Client: A phenylalanine on one of the helices stands out at this site, near a loop rich in glycine and serine. The target is a bacterial four helix bundle protein, and I have a nanobody to set against it.

The target sequence is: MPKENILLDKSLQFAGRIVKLYKYLITTHKENIISKQIIRSGTSIGANINEGNYGSSRADFIAKMQIAQKETAETEYWIRLLHLSKYINEKEYEGLLKDCLDIKNLLTASLKTAKNINKLQ

The starting nanobody is: EVQLVESGGGLVQPGGSLRLSCAASDYLSNFLFMGWYRQAPGKGREFVAAIDGRGGTDYADSVKGRFTISRDNSKNTVYLQMNSLRAEDTAVYYCAAFLPSNGFVAYWGQGTQVTVSS

Modelled complex:
């Protein structure tokens, strides 16, 4: 089925994981500053991807994917900062980072194709 | 599963015209954009034209001014109007539809033969 969208699915799953991380940070560590940043950026990834899939033009799709790409980069930074600051352990860090980088790679691939339709073989 | 069915190919003399059709088994609005590609004997598949959901179009330099891509959402069909045909346009023409699924997924039709010959 063409409705099976791995980028959309992975970003929604990641957003759910970020919500759980947010709850953990505010309840267990009383960390209320970095947690607010990562919840915004981490859930915005999937939100922008979802909006891009409802766009009716190639330009709109590219614009939304580029925003998602920027949000993914910001989220990666917060994951690394949370790990450096010892708010998350190595297992949590590796899992979060892997999921984030998978989305980054899929966004890069989708943008490359959408920008270069005249080079598809 | 999405199916794309091309039609309208055939034999035509140089300078002639053909109109290709691509009927989709799903609403055109479910695709990010649709396009036409062609493959001549012994060559790779090459881009011809594309159209997005707001009617934005893109063309290969070799067909610009001669070919026109269009869409009819009510018929779930994309068209390629080919005018001023040349021998070099001889190829199998494939319809393609693009969706950002599984990284990026293209659906391809079976192809329709266009032959430009005296």
């Amino acid at each position: 089925m063409p409705k099976e969208n791995i980028l959309l699915d992975k970003s929604l799953q990641f957003a759910g994981r970020i919500v759980k991380l947010y709850k953990y940070l505010i309840t267990t560590h009383k960390e209320n500053i970095i947690s607010k940043q990562i919840i915004r950026s981490g859930t915005s990834i999937g939100a922008n991807i979802n909006e891009g899939n409802y766009g009716s033009s190639r330009a709109d799709f590219i614009a939304k994917m580029q925003i998602a790409q920027k949000e993914t980069a910001e989220t990666e930074y917060w994951i690394r900062l949370l790990h450096l600051s010892k708010y998350i352990n190595e297992k949590e860090y590796e899992g979060l980072l892997k999921d984030c980088l998978d989305i980054k790679n899929l966004l890069t691939a989708s943008l490359k194709t959408a920008k270069n339709i005249n080079k598809l073989q | 599963e999405v199916q794309l069915v091309e039609s309208g190919g055939g034999l035509v003399q140089p300078g002639g015209s053909l109109r290709l059709s691509c009927a989709a088994s799903d609403y055109l609005s479910n695709f990010l954009f649709m396009g036409w590609y062609r493959q001549a004997p012994g060559k790779g598949r090459e881009f011809v034209a594309a159209i997005d959901g707001r009617g934005g179009t893109d063309y290969a330099d070799s067909v610009k001014g001669r070919f026109t891509i269009s869409r009819d959402n009510s018929k779930n069909t994309v068209y390629l109007q080919m005018n001023s045909l040349r021998a070099e346009d001889t190829a199998v023409y494939y319809c393609a539809a693009f969706l950002p699924s599984n990284g990026f997924v293209a659906y391809w039709g079976q192809g329709t033969q266009v032959t430009v010959s005296s």

Consultant: The structures and binding effects we discuss are all computed estimates, untested by experiment. Numbering runs sequentially along each chain, with no antibody scheme. Replacements are always in the binder, and each candidate is built on, and compared with, the best design so far, the parent sequence.

Client: Take Asp26 to Glu in CDR1 with Ser101 to Ala in CDR3. Is that a weaker or stronger partner for the target?

Consultant: Apparently neither, by prediction. One replacement lengthens an acidic side chain and the other removes a hydroxyl, but neither the starting nanobody nor this candidate docks convincingly. The parent sequence stays.

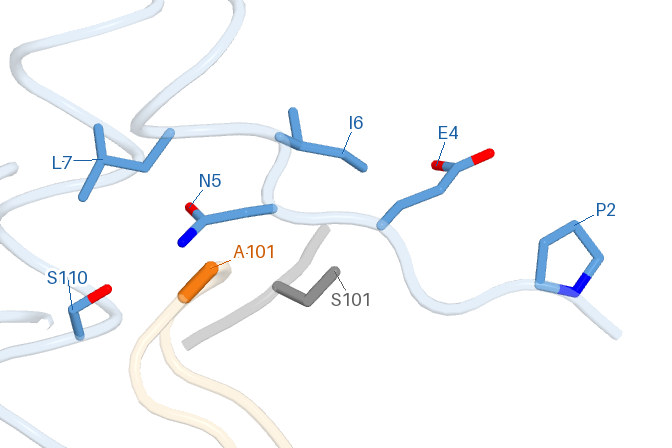
Ser101 to Ala near target Glu4, Asn5 and Ile6, with the old side chain gray, the new one orange and target residues blue. Dashes in these pictures mark polar contacts in a single prediction; a bond that most other predictions lack is treated as absent in the text.

Client: Is Asp58 to His, in CDR2, an upgrade or a downgrade?

Consultant: A predicted downgrade, so we leave it. It removes a negative charge, though without a reliable binding position no contact explains the loss.

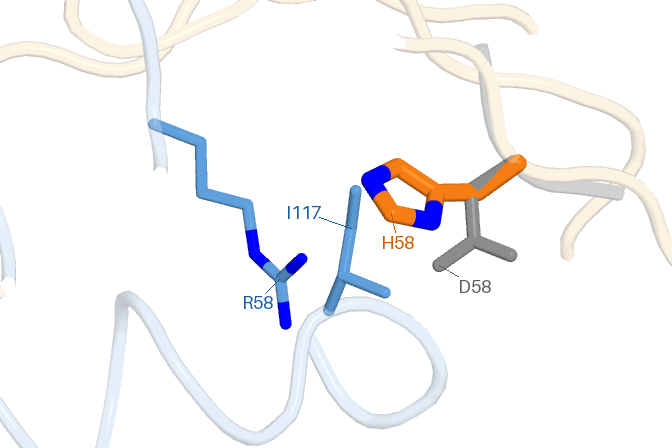
Asp58 to His, with target Arg58 and Ile117.

Client: Would Leu32 to Ile with Phe33 to Asp, both in CDR1, be a step backward?

Consultant: Yes, predicted binding worsens, and both are dropped. Trading an aromatic ring for a charge is the bigger chemical change, but the docking remains too uncertain to assign blame.

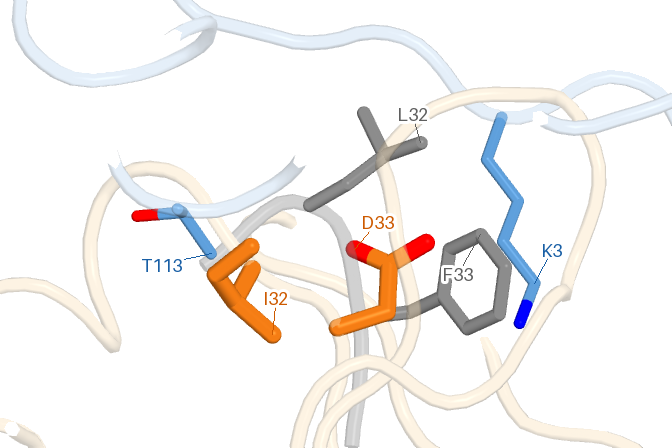
Leu32 to Ile and Phe33 to Asp near target Lys3 and Thr113, the old binder laid onto the new pose.

Client: Is Pro100 to Gln with Ser101 to Tyr, in CDR3, going to bind worse?

Consultant: Yes, worse in the models. The loop loses a rigid residue and gains a bulky one, still with no dependable contacts to interpret. We keep the starting sequence.

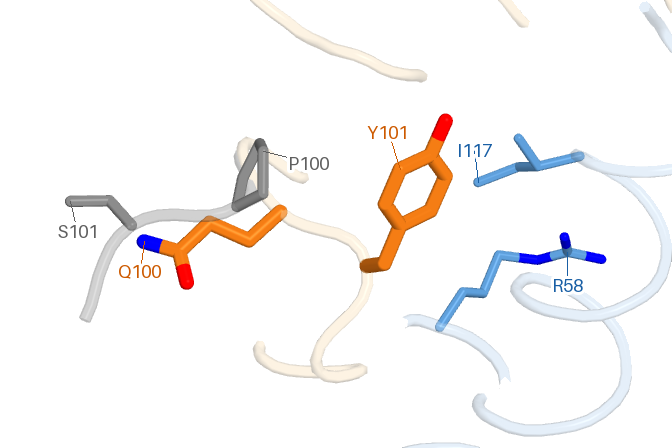
Pro100 to Gln and Ser101 to Tyr near target Arg58 and Ile117, the old binder laid onto the new pose.

Client: How would you categorise Phe98 to Leu with Gly103 to Pro, also in CDR3?

Consultant: Affinity-enhancing, as predicted, and a well-defined complex now appears. Leu98 rests against target Thr113, while Pro103 lies against target Phe61 and hydrogen-bonds to Thr113 through its backbone. Proline may steady the loop while offering a nonpolar ring to the phenylalanine, though I cannot divide the credit between the replacements. Both enter the parent sequence.

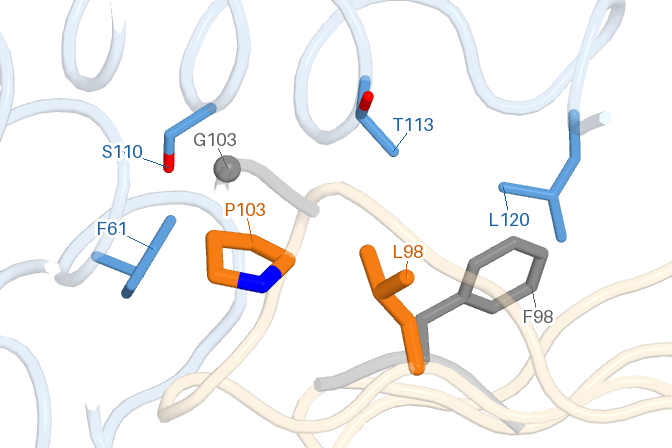
Phe98 to Leu and Gly103 to Pro near target Phe61 and Thr113, the old binder laid onto the new pose.

Client: Does Phe33 to Leu, with Ala96 to Arg at the base of CDR3, make a weaker or stronger partner?

Consultant: Weaker, the predictions suggest. In the parent sequence, Phe33 covers target Ile117 and Leu120, and Ala96 just grazes Leu120. The candidate loses that defined placement, perhaps because this greasy patch gets less cover or a long, charged neighbour. We discard it.

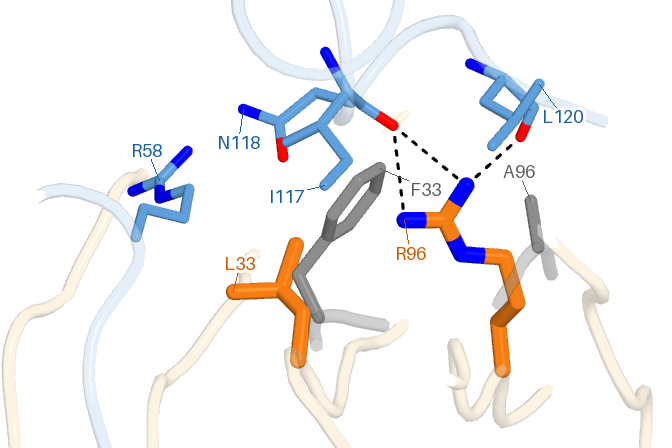
Phe33 to Leu and Ala96 to Arg, with target Ile117 and Leu120.

Client: And Ala50 to Ser in CDR2 with Phe104 to Val in CDR3: upgrade or downgrade?

Consultant: Neither; a sideways move in predicted binding. Phe104 spans target Leu106, Ala109 and Ser110, whereas valine keeps only Ala109. Meanwhile Ser50 brushes target Ile117, where alanine had no steady contact, and binder Arg54 meets target Ser56. Those gains may offset the smaller side chain. The parent sequence is unchanged.

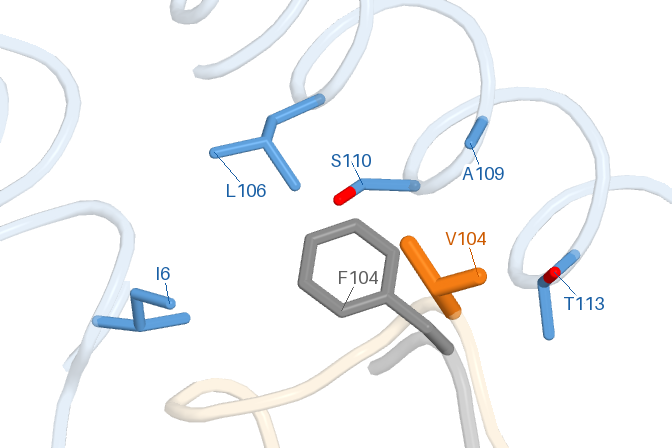
Phe104 to Val, with target Leu106, Ala109 and Ser110.

Client: Would Asp52 to Val in CDR2, with Ser101 to Lys, set this binder back?

Consultant: Yes, predicted binding worsens sharply. Asp52 sits against target Ser57 and Ser101 against target Asn5, small polar residues with polar partners. A hydrophobic branch or a long positive side chain may fit poorly there. The candidate has no trustworthy placement and is rejected.

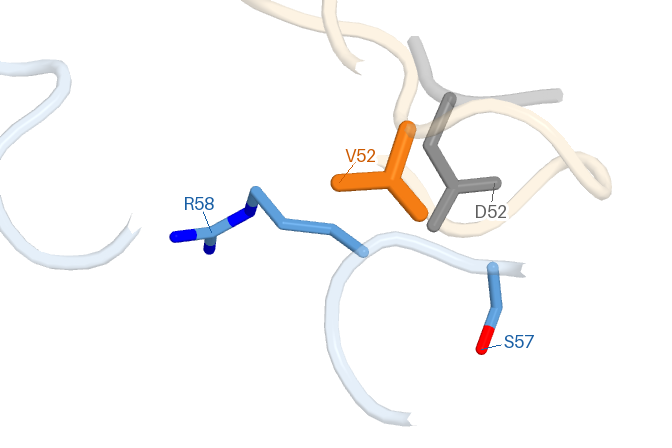
Asp52 to Val near target Ser57 and Arg58, the variant laid onto the earlier design's pose.

Client: Will Asp58 to Glu with Leu98 to Gly bind worse?

Consultant: Yes, it is expected to, so neither is kept. Binder Asp58 only skims target Arg58, and glutamate preserves its charge. Glycine removes the side chain resting on target Thr113 and may loosen CDR3. I suspect that more, but the replacements come together and the docking turns uncertain.

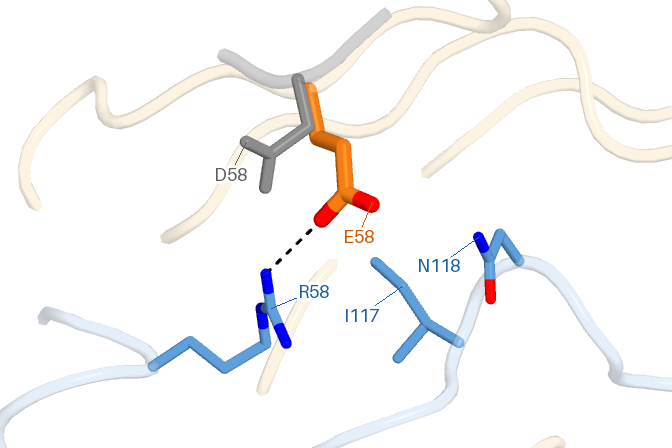
Asp58 to Glu, with target Arg58, Ile117 and Asn118.

Client: Categorise Phe33 to Glu with Phe104 to Ala.

Consultant: Strongly affinity-reducing in the models, and not retained. This strips away the ring on target Ile117 and Leu120 along with the ring on target Leu106, Ala109 and Ser110. Losing both hydrophobic anchors plausibly explains why no clear binding position survives.

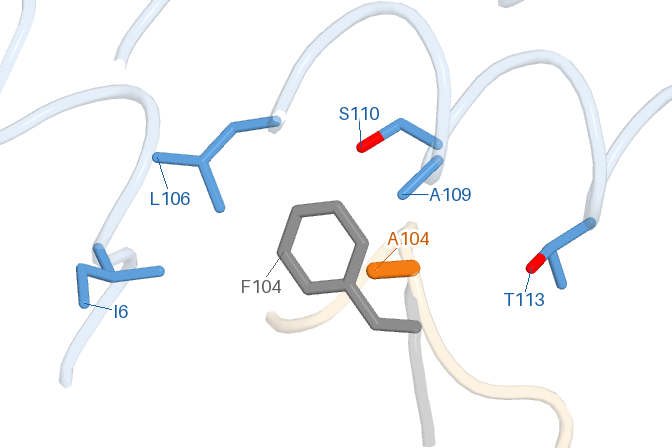
Phe104 to Ala, with target Ile6, Leu106, Ala109 and Ser110.

Client: Is Leu98 to Thr with Pro103 to Lys a weaker or stronger partner?

Consultant: Much weaker, it appears from the predictions. Leucine's contact with target Thr113 and proline's with Phe61 and Thr113 give way to an unsettled complex. Shorter, more polar threonine and flexible, charged lysine probably suit those surfaces poorly. Leu98 and Pro103 stay.

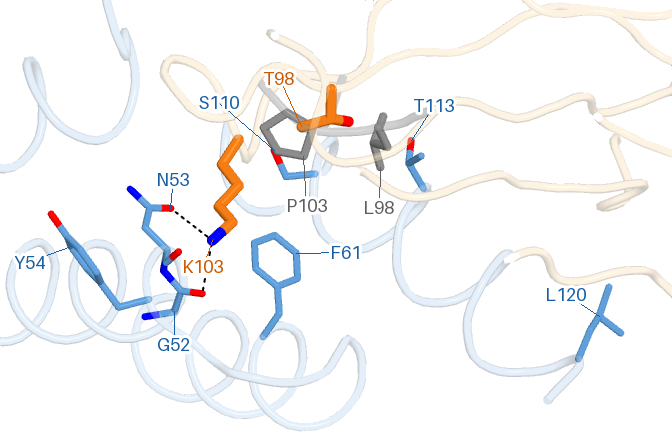
Leu98 to Thr and Pro103 to Lys, with target Phe61 and Thr113.

Client: Is Pro100 to Tyr with Ala106 to Pro, both in CDR3, an upgrade or a downgrade?

Consultant: A large predicted upgrade. Pro100 touches target Asn53 and Phe61; tyrosine keeps both, reaches target Gly55 and Ser56, and hydrogen-bonds to the Ser56 backbone. A ring with a polar tip seems well matched to a phenylalanine beside an exposed loop. Binder Pro106 adds target Gln121 to alanine's contact with Leu120, and binder Arg54 settles against target Gly55 and Ser56. The pair joins the parent sequence.

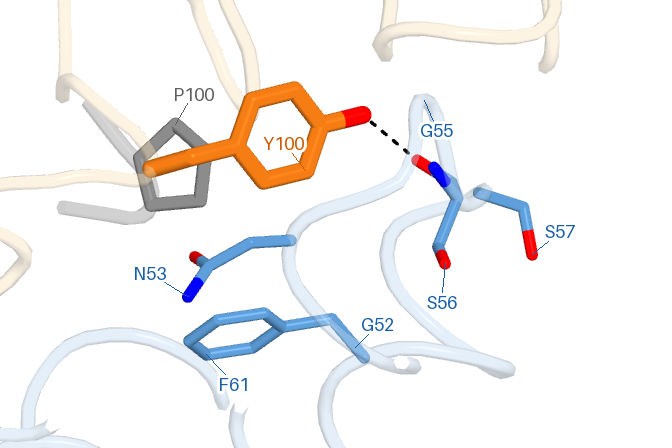
Pro100 to Tyr, with target Asn53, Gly55, Ser56 and Phe61.

Client: Would Leu32 to Tyr with Asp52 to Val be a step backward?

Consultant: Yes, a long one in predicted binding. Leu32 lies on target Arg58 and Phe61, while Asp52 touches target Ser57 and Arg58 and hydrogen-bonds to the Arg58 backbone. In the candidate the nanobody shifts: Tyr32 meets target Phe61 and Ser110, and Val52 meets Arg58 and Phe61 without that bond. Binder Arg54 moves to target Asn53 and Tyr54, and binder Asp26 loses its salt bridge to target Lys3. The new contacts apparently cannot compensate, so we drop both replacements.

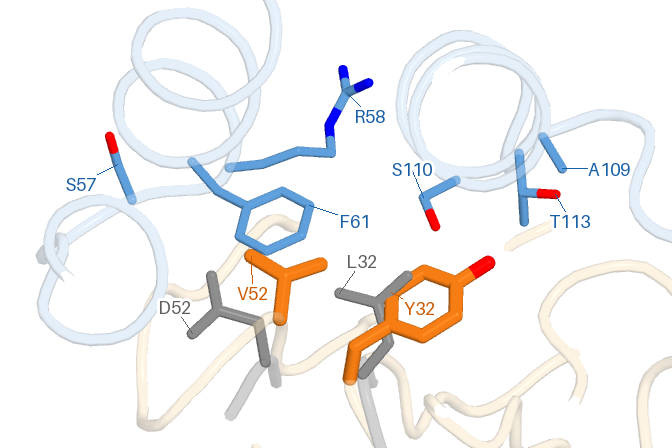
Leu32 to Tyr and Asp52 to Val near target Ser57, Arg58 and Phe61, the old binder laid onto the new pose.

Client: Is Gly53 to Ser, in CDR2, going to bind worse?

Consultant: No, better, according to the models. Glycine hardly reaches target Gly55 and Ser56, whereas serine hydrogen-bonds to the backbone of both. Binder Arg54 exchanges its packing there for a hydrogen bond to the Gly55 backbone, and binder Asp58 now touches target Ile117. A small hydroxyl seems to suit this accessible backbone. Ser53 goes into the parent sequence.

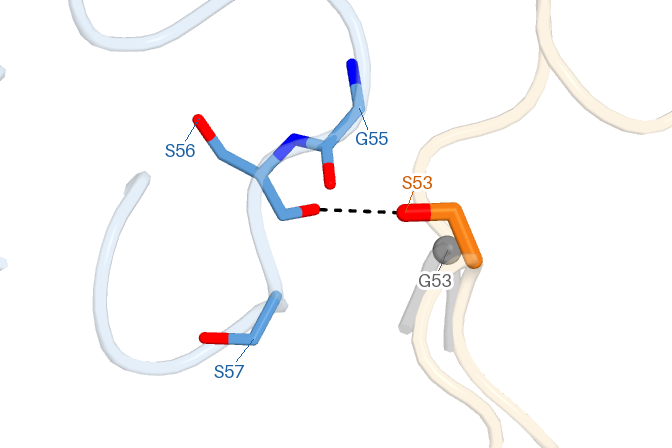
Gly53 to Ser, with target Gly55, Ser56 and Ser57.

Client: Where does reverting Tyr100 to Pro fall?

Consultant: It is predicted to be strongly affinity-reducing. Tyrosine's contacts with the target loop and Phe61 vanish, leaving proline against target Asn5. Binder Asp52 also loses its hydrogen bond, Asp58 leaves target Ile117, and Pro106 leaves target Gln121. As a lone replacement, this isolates tyrosine's value and suggests it holds the wider interface in place. Tyr100 stays.

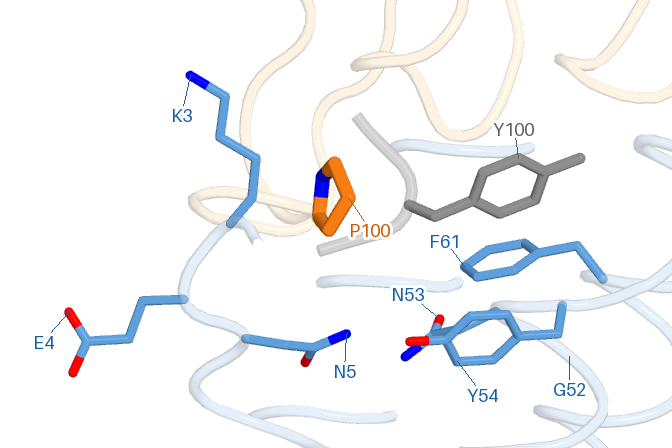
Tyr100 to Pro, with target Asn5, Asn53 and Phe61.

Client: Does Pro106 to Gln give a weaker or stronger partner?

Consultant: Far weaker, by prediction. Glutamine keeps target Leu120 but loses Gln121. Binder Phe104 loses a backbone hydrogen bond to target Thr113, framework Trp108 loses its bond to the Gln121 backbone, and binder Asp58 leaves target Ile117. Binder Arg54 regains target Ser56, apparently small recompense. Proline's rigidity probably positions its neighbours, so we keep it.

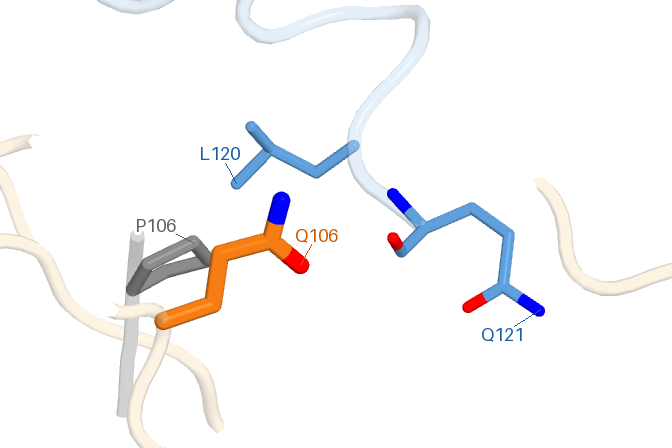
Pro106 to Gln, with target Leu120 and Gln121.

Client: Which design comes out best overall?

Consultant: The one combining Gly53 to Ser, Phe98 to Leu, Pro100 to Tyr, Gly103 to Pro and Ala106 to Pro. It is predicted to bind far better than the start, with a well-defined interface.

Its sequence is: EVQLVESGGGLVQPGGSLRLSCAASDYLSNFLFMGWYRQAPGKGREFVAAIDSRGGTDYADSVKGRFTISRDNSKNTVYLQMNSLRAEDTAVYYCAALLYSNPFVPYWGQGTQVTVSS

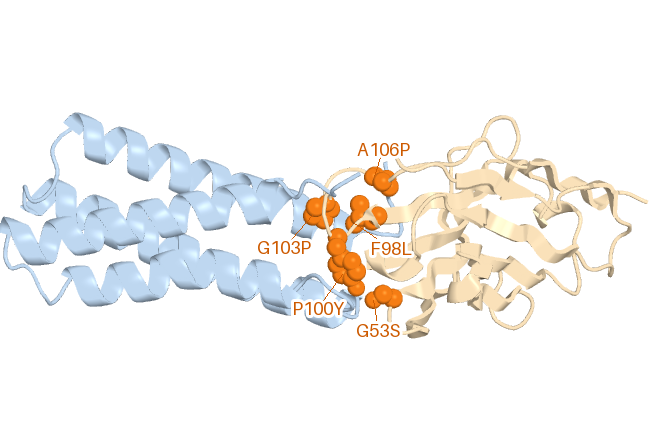
The whole final complex, target pale blue and binder pale orange, with side chains that differ from the start as orange spheres.

Client: So what does this target want from a binder?

Consultant: The predictions favor hydrogen bonding to its loop and nonpolar cover on its helices. The clearest single-position evidence supports tyrosine at binder position 100, spanning target Phe61 and the Ser56 backbone; serine at 53, bonding to that loop; and proline at 106, against target Leu120 and Gln121.

Around them, the models favor Leu98 with Pro103, facing target Thr113 and Phe61, and a hydrophobic residue at 104, where valine is tolerated alongside Ser50. Binder Leu32 also covers Phe61, while Phe33 and framework Tyr37, Phe47 and Trp108 enclose the target's end, from Ile117 to Gln121. Binder Asp26 and Asp58 form salt bridges with target Lys3 and Arg58, and Asp52 bonds to the Arg58 backbone.

Avoid proline at 100 and glutamine at 106. Be wary, too, of acids at 33, valine at 52, glycine or threonine at 98 and lysine at 103, although those fare poorly only as members of pairs, so their individual costs remain uncertain.